# Fitting a Minibinder to a Phage Protein

How does a binder cover a surface where oily side chains lie next to acidic ones and exposed loop backbone? Hydrophobic groups favor burial, whereas carboxylates and peptide groups need new partners for the water they give up. This is the problem posed by our site on a phage protein from Bacilli.

The target sequence: MIEDVEKLAMLYDRVMENLQEFSMPAEEQIKKLKGFPVADEVASDFSDITLNYAKELFENAWITLEQYQQFLNIDEKLDDMSKDKELWCEEALRNASEWEKCREAGAELLTSLGY

The starting design, a 94-residue minibinder: MKERLEGLKALLKMAERAAKNGGNPDMLDPMINYVMKRAVNEELLEELKKLYKEYKENPENTEEYVKKIYKVMAEIIKEYIEKFEKEIEEEEKQ

Co-folded model of the target and the binder:
Amino acid sequence: MIEDVEKLAMLYDRVMENLQEFSMPAEEQIKKLKGFPVADEVASDFSDITLNYAKELFENAWITLEQYQQFLNIDEKLDDMSKDKELWCEEALRNASEWEKCREAGAELLTSLGY
Amino acid sequence: MKERLEGLKALLKMAERAAKNGGNPDMLDPMINYVMKRAVNEELLEELKKLYKEYKENPENTEEYVKKIYKVMAEIIKEYIEKFEKEIEEEEKQ
């Protein structure tokens, strides 16, 4: 049977992987997710998967409240962006400052987590 | 066995990051308890116990001791992973 420490370590590693993908240059995101709606996939992966893992890590003291708040701030940005339909294409992913700020916030969070 | 190996490798990555960058001290007690049960090298186990005792006696140097403790724990986890991989290989031969 897997122990709680081993499970939480796997969640931590997956959060780090998901943040790397969230924060990589737009061309890499597009290449990796070729054949899918890339912007939608990047956002849903963060909001539906990564954020839930971060909450579990925070509840178990693996990340700080300040770090967890950074995850919540990114999710709020993505929610605000959902109101602008022009942000949800590959051109916007490449060129919109909103997406660049998302990737920058993710990279800052990676550094805070010890990447 | 393969899932457990994945968890152990993730744990090693975390310990190596904390050895370099520091970690949340609140995690030390459960982490040390887990690692001590899996130490195959008595010299590393004794070093870990010594560092943990010194950590508790020196609250003004918390970050330094956290990094040192995680460095030793990473070595213990690495040796345990090697033992675990060997056991997997032996089972696959049978």

Every structure here is computed, and every effect on binding reflects a prediction model's assessment of the interface rather than a measurement. Each step makes one or more swaps in the running best and is compared with it.

## The helix faces at target Val5 and Trp62

Problem: Step 1 makes p.Tyr34Asn in the binder's second helix. What follows when a small amide replaces an aromatic ring?

Solution: Predicted affinity is lower, and the starting design remains the running best. Tyr34 lies against target Val5 and Glu6 and hydrogen bonds to the latter. The variant cannot be placed confidently, but asparagine is plausibly too short to do both jobs.

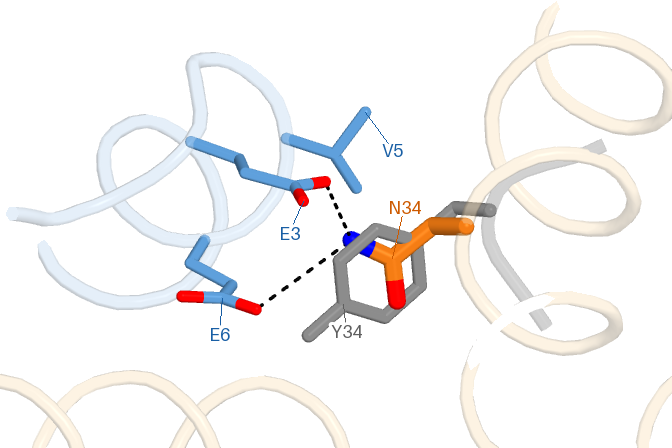
The p.Tyr34Asn swap near target Glu3, Val5 and Glu6, with the old side chain gray, the new one orange and target residues blue. In every panel, a dashed line is a polar contact in that particular model; the description keeps to bonds found in a majority of the models.

Problem: Step 2 turns to the first helix with p.Leu11Tyr. How does a ring compare with leucine?

Solution: The swap is predicted to be deleterious and is dropped. Leu11 rests on target Val5 and Ala9, two small nonpolar residues. No reliable pose emerges for tyrosine, whose length and hydroxyl group may suit that patch poorly.

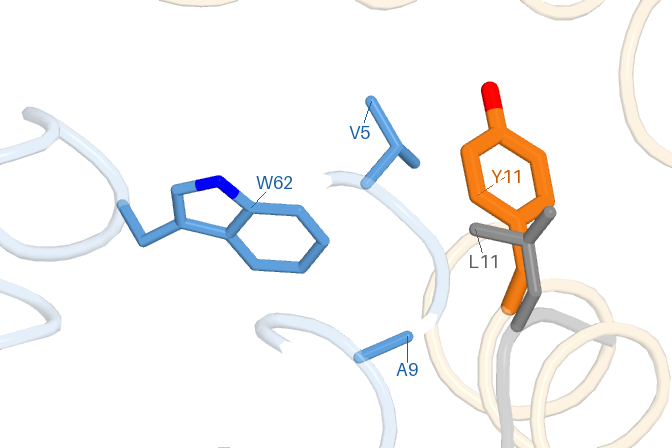
The p.Leu11Tyr swap beside target Val5, Ala9 and Trp62.

Problem: Step 3 is p.Met31Ile, in the second helix. Does the choice between two hydrophobic side chains matter?

Solution: Predicted affinity is much higher, and Ile31 joins the running best. Methionine touches target Val5 and Trp62, while isoleucine touches only Trp62, so added contact cannot explain the gain. Perhaps the compact, branched side chain fits the tryptophan with less flexibility to lose.

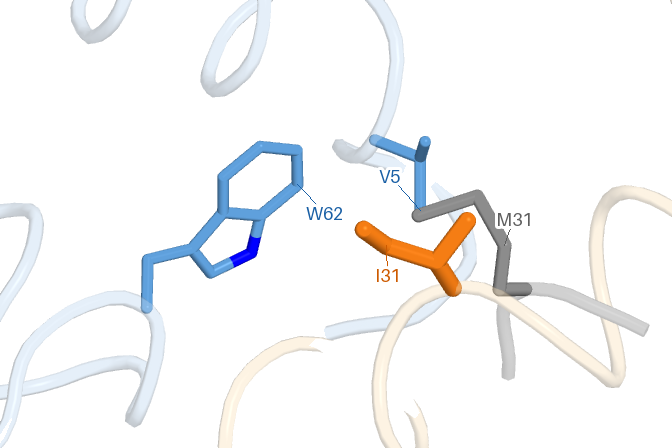
The p.Met31Ile swap with target Val5 and Trp62.

Problem: Step 4 alters both helices with p.Glu6Asp/p.Tyr34Arg. What do a shorter acid and a new positive charge do?

Solution: The pair is far inferior by the score and is discarded. Beforehand, binder Glu6 leans on target Met10, and Tyr34 engages target Val5 and Glu6. Afterward, the binding arrangement is uncertain. Losing the ring may matter, as in step 1, but the two swaps cannot be separated.

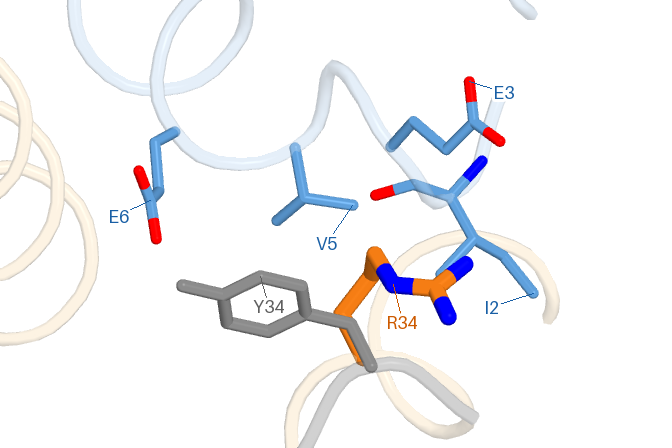
The p.Tyr34Arg swap, overlaid on the earlier pose, near target Ile2, Glu3, Val5 and Glu6.

Problem: In step 5, p.Gly7Gln gives a first-helix glycine a side chain. What is the effect?

Solution: Predicted affinity is much lower, so glycine stays. Gly7 only grazes target Glu6, Ala9 and Met10, and the variant has no dependable pose. One inference is that the binder and target helices pass too closely here to accommodate a long side chain comfortably.

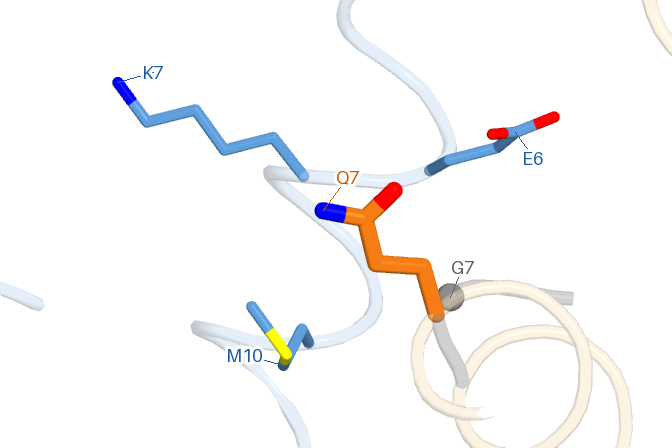
The p.Gly7Gln swap facing target Glu6, Lys7 and Met10.

Problem: Step 6 makes p.Leu11Lys in the first helix. How does a positive charge fare here against an acidic target?

Solution: It is predicted to be strongly deleterious, and Leu11 is retained. The model finds no convincing placement, but lysine would bring a charge to where leucine covers target Val5 and Ala9. Together with step 2, this suggests a preference for an aliphatic side chain, whatever the target's overall charge.

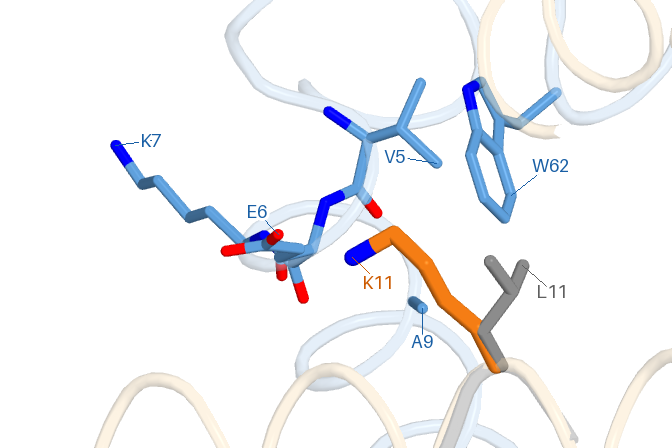
The p.Leu11Lys swap, laid onto the earlier pose, among target Val5, Glu6, Lys7, Ala9 and Trp62.

Problem: Step 7 is p.Ile31Trp. What happens with the largest aromatic side chain at this second-helix position?

Solution: The variant is far inferior by the score and is set aside. Isoleucine sits against target Trp62, and no trustworthy pose shows what replaces that contact. The indole probably needs more room than the site offers.

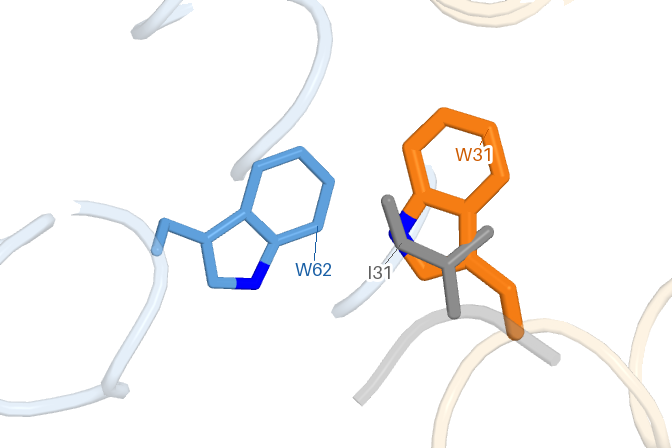
The p.Ile31Trp swap next to target Trp62.

## The connecting loop and its flanking helices

Problem: Step 8, p.Met27Gly, removes a side chain from the loop between the binder's first two helices. How does the design respond?

Solution: Predicted affinity is much higher, and Gly27 is carried forward with Ile31. Met27 lies against target Trp62, whereas glycine just brushes target Asn60 and Ala61. Elsewhere, binder Arg17 gains packing with target Met16, and binder Asn21 with target Gly114. A smaller, more flexible loop residue may let the first helix settle against the target.

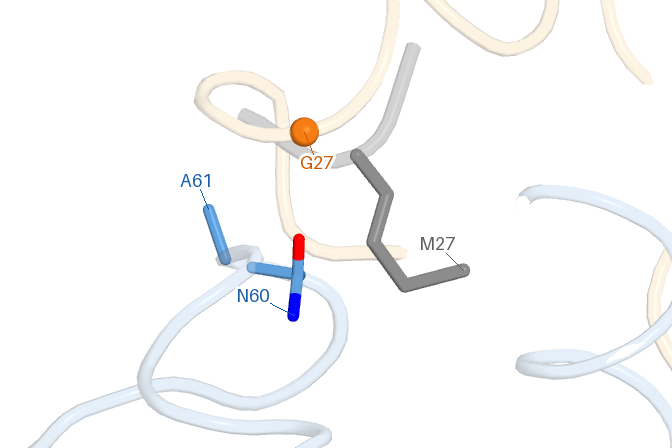
The p.Met27Gly swap near target Asn60 and Ala61, with the old binder laid onto the new pose.

Problem: Step 9 combines p.Arg17Leu/p.Asp26Ile, in the first helix and loop. What comes of exchanging two charges for hydrocarbon?

Solution: The combination is predicted to be strongly deleterious and is not kept. Position 17 trades target Met16 for Tyr115, and position 26 goes from skimming target Ala61 to resting on Thr64. Binder Asn24 loses its own contact with that threonine. Disturbing the loop may contribute, though neither swap is tested alone.

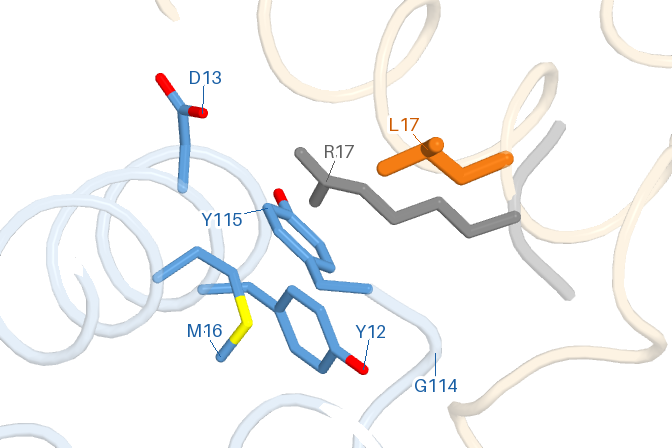
The p.Arg17Leu swap with target Tyr12, Asp13, Met16, Gly114 and Tyr115.

Problem: Step 10 applies p.Gly7Lys/p.Pro30Leu, one in each helix. What happens when glycine and proline give way to typical helix formers?

Solution: Predicted affinity is far lower, and both swaps are dropped. Lys7 presses on target Glu6 and Met10, which glycine hardly reaches, while Leu30, like proline, only skims target Val5. Binder Ala10 gains target Asp13, but binder Glu3, Arg4 and Asn24 lose packing with target Ile2, Met1 and Thr64, respectively. A wedge at position 7 would fit step 5, although Leu30 may share responsibility.

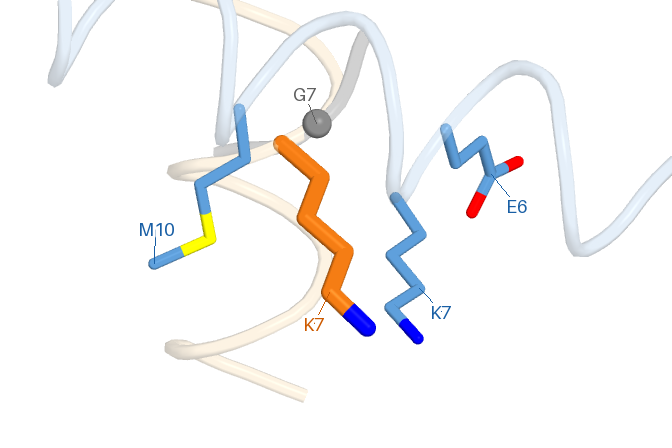
The p.Gly7Lys swap opposite target Glu6, Lys7 and Met10.

Problem: Step 11 is p.Arg17Ser alone. How much does side-chain length count at this first-helix position?

Solution: The swap is predicted to be neutral, and the running best keeps arginine. Packing against target Met16 gives way to a hydrogen bond with the backbone of target Ser112, and the pose shifts. Binder Ala10 and Leu11 pick up target Asp13 and Trp62, respectively. Binder Glu3, Arg4 and Glu6 lose packing, and that Glu6 approaches the like charge of target Asp13. Gains and losses appear to cancel.

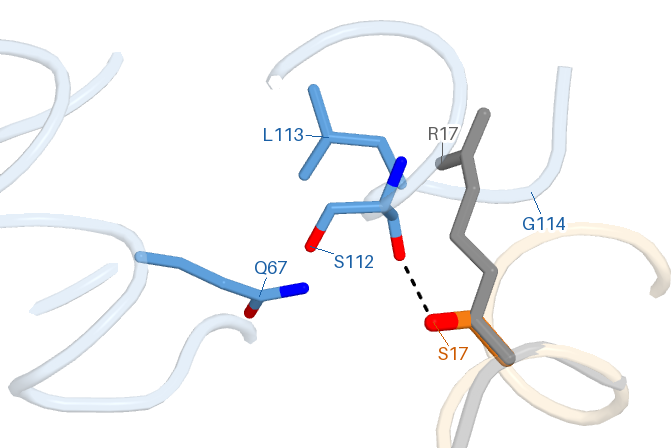
The p.Arg17Ser swap near target Gln67, Ser112, Leu113 and Gly114, with the old binder overlaid on the new pose.

Problem: Step 12 shortens two first-helix residues through p.Leu8Val/p.Lys13Asn. Where does this variant rank?

Solution: It is about level by the score and is not adopted. Val8 meets target Glu6 more fully than leucine does. Asn13 hydrogen bonds to target Asp13 in place of lysine's packing and salt bridge, and binder Glu6 leaves target Met10. Binder Arg17 now forms a salt bridge with target Asp13, which may compensate.

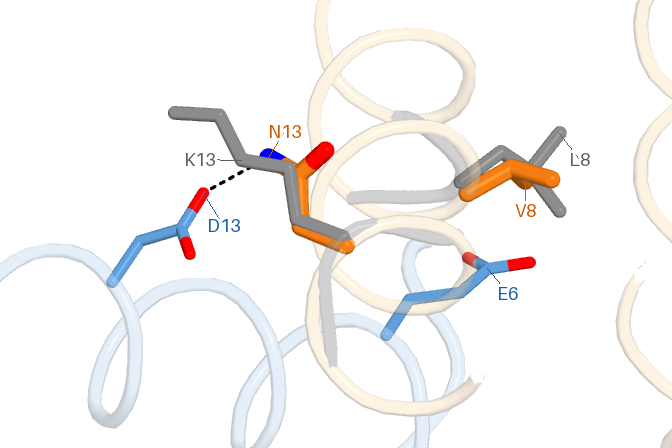
The p.Leu8Val/p.Lys13Asn swaps with target Glu6 and Asp13.

Problem: Step 13 makes p.Asn24Tyr/p.Pro30Met, in the loop and second helix. What does the extra bulk do?

Solution: Predicted affinity is lower, leaving the running best unchanged. Asn24 hydrogen bonds to the backbone of target Ala61 and nestles against Ala61 and Thr64, whereas tyrosine merely grazes target Tyr12 and Leu113. Met30 expands proline's faint contact into packing with target Val5 and Trp62. Binder Leu8 and Pro25 also gain contacts, while Asn21 loses packing with target Gly114. The new packing may not repay the lost loop anchor, but the swaps are confounded.

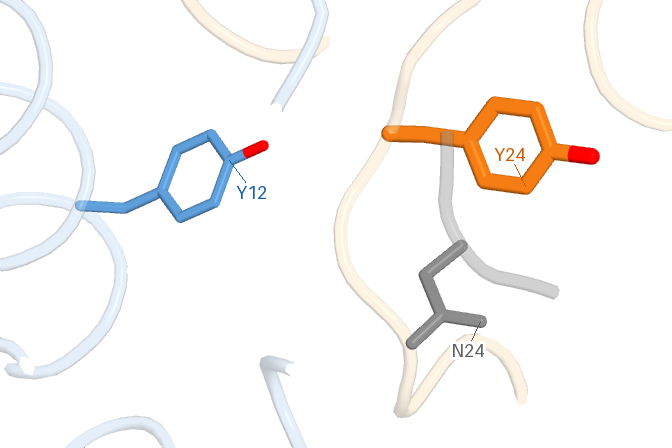
The p.Asn24Tyr swap beside target Tyr12, with the old binder laid onto the new pose.

## The target's C-terminal rim and central patch

Problem: Step 14 places two histidines in the first helix, p.Met14His/p.Asn21His. How do they compare with a thioether and an amide?

Solution: The pair is predicted to be beneficial, and both enter the running best. His14 preserves methionine's contacts with target Tyr12 and Trp62. At position 21, the hydrogen bond moves from the backbone of target Gly114 to that of Thr111, and packing extends from Gly114 to include Ser112. Binder Arg17 also gains target Tyr12. Histidine's flat, polar ring plausibly suits this mixed surface, though the credit belongs to the pair.

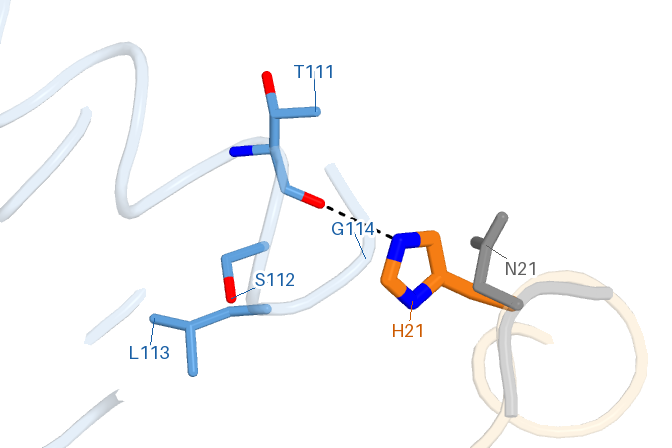
The p.Asn21His swap alongside target Thr111, Ser112, Leu113 and Gly114.

Problem: Step 15 is p.Ala10Leu, midway along the first helix. What does a larger aliphatic group change?

Solution: Predicted affinity is about the same, so alanine stays. Leucine keeps target Ala9 and Met10 and adds Asp13, but binder Glu6 and Lys13 lose their packing with target Met10 and Asp13. It seems to take over surface that its neighbors already cover.

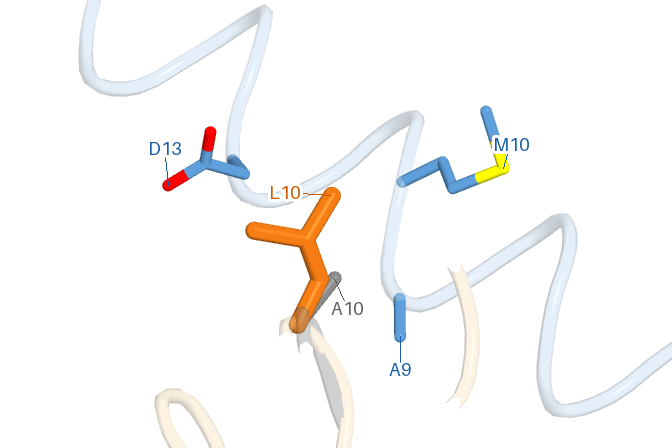
The p.Ala10Leu swap against target Ala9, Met10 and Asp13.

Problem: Step 16 makes p.Ile31Arg. How does a long, charged side chain do at this second-helix position?

Solution: The variant is inferior by the score, and Ile31 remains. Arginine keeps target Trp62, adds Val5 and hydrogen bonds to the Ala61 backbone. However, binder Gly27 loses its backbone hydrogen bond to that same alanine, and binder Glu6 loses target Met10. Arginine may be displacing the loop while bringing charge into a nonpolar patch.

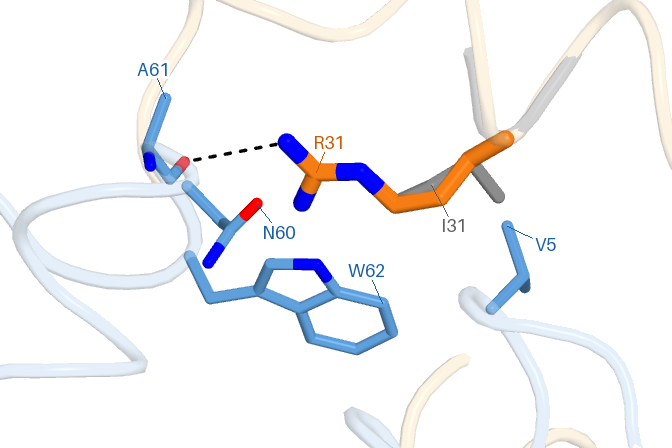
The p.Ile31Arg swap among target Val5, Asn60, Ala61 and Trp62.

Problem: Step 17 is p.Leu8Asn. What happens when this first-helix position becomes polar?

Solution: The swap is predicted to be neutral and is not carried forward. Both side chains scarcely reach target Glu6, and binder Arg4 loses contact with target Met1. As step 12 also suggests, position 8 seems peripheral.

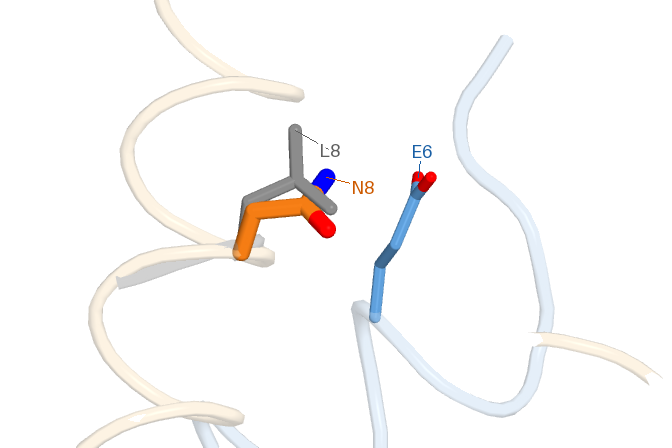
The p.Leu8Asn swap near target Glu6.

## The whole interface

The overall best is the step 14 design, carrying p.Met14His/p.Asn21His/p.Met27Gly/p.Met31Ile. It is far superior to the start by the score, and its interface is predicted with confidence.

Its sequence: MKERLEGLKALLKHAERAAKHGGNPDGLDPIINYVMKRAVNEELLEELKKLYKEYKENPENTEEYVKKIYKVMAEIIKEYIEKFEKEIEEEEKQ

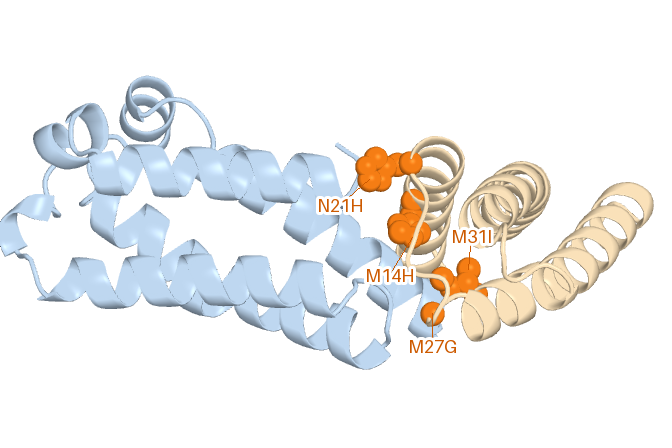
The final complex, with the target pale blue, the binder pale orange and side chains that differ from the start as orange spheres.

What, then, does this target want? At the center, the predictions favor medium-sized aliphatic side chains: binder Leu11 over target Val5 and Ala9, and Ile31 against target Trp62. Beside them, they favor Tyr34, which both packs and hydrogen bonds at target Glu6, and glycine at binder positions 7 and 27, apparently to allow a close approach.

Around that center, the favored design uses polar groups. Binder Asn24 hydrogen bonds to the backbone of target Ala61 and Ile63, and Gly27 to that of Ala61. His14 and His21, favored as a pair, cover the target's aromatic residues and C-terminal rim. Binder Arg4, Lys13 and Arg38 form modelled salt bridges with target Glu6, Asp13 and Glu3, although no step isolates their value.

The predictions tolerate some variation at binder positions 8, 10, 13 and 17. They argue against long side chains at 7, charge or large rings at 11 and 31, and giving up Tyr34. They also suggest caution with any added contact that pulls the binder's loop away from the target backbone.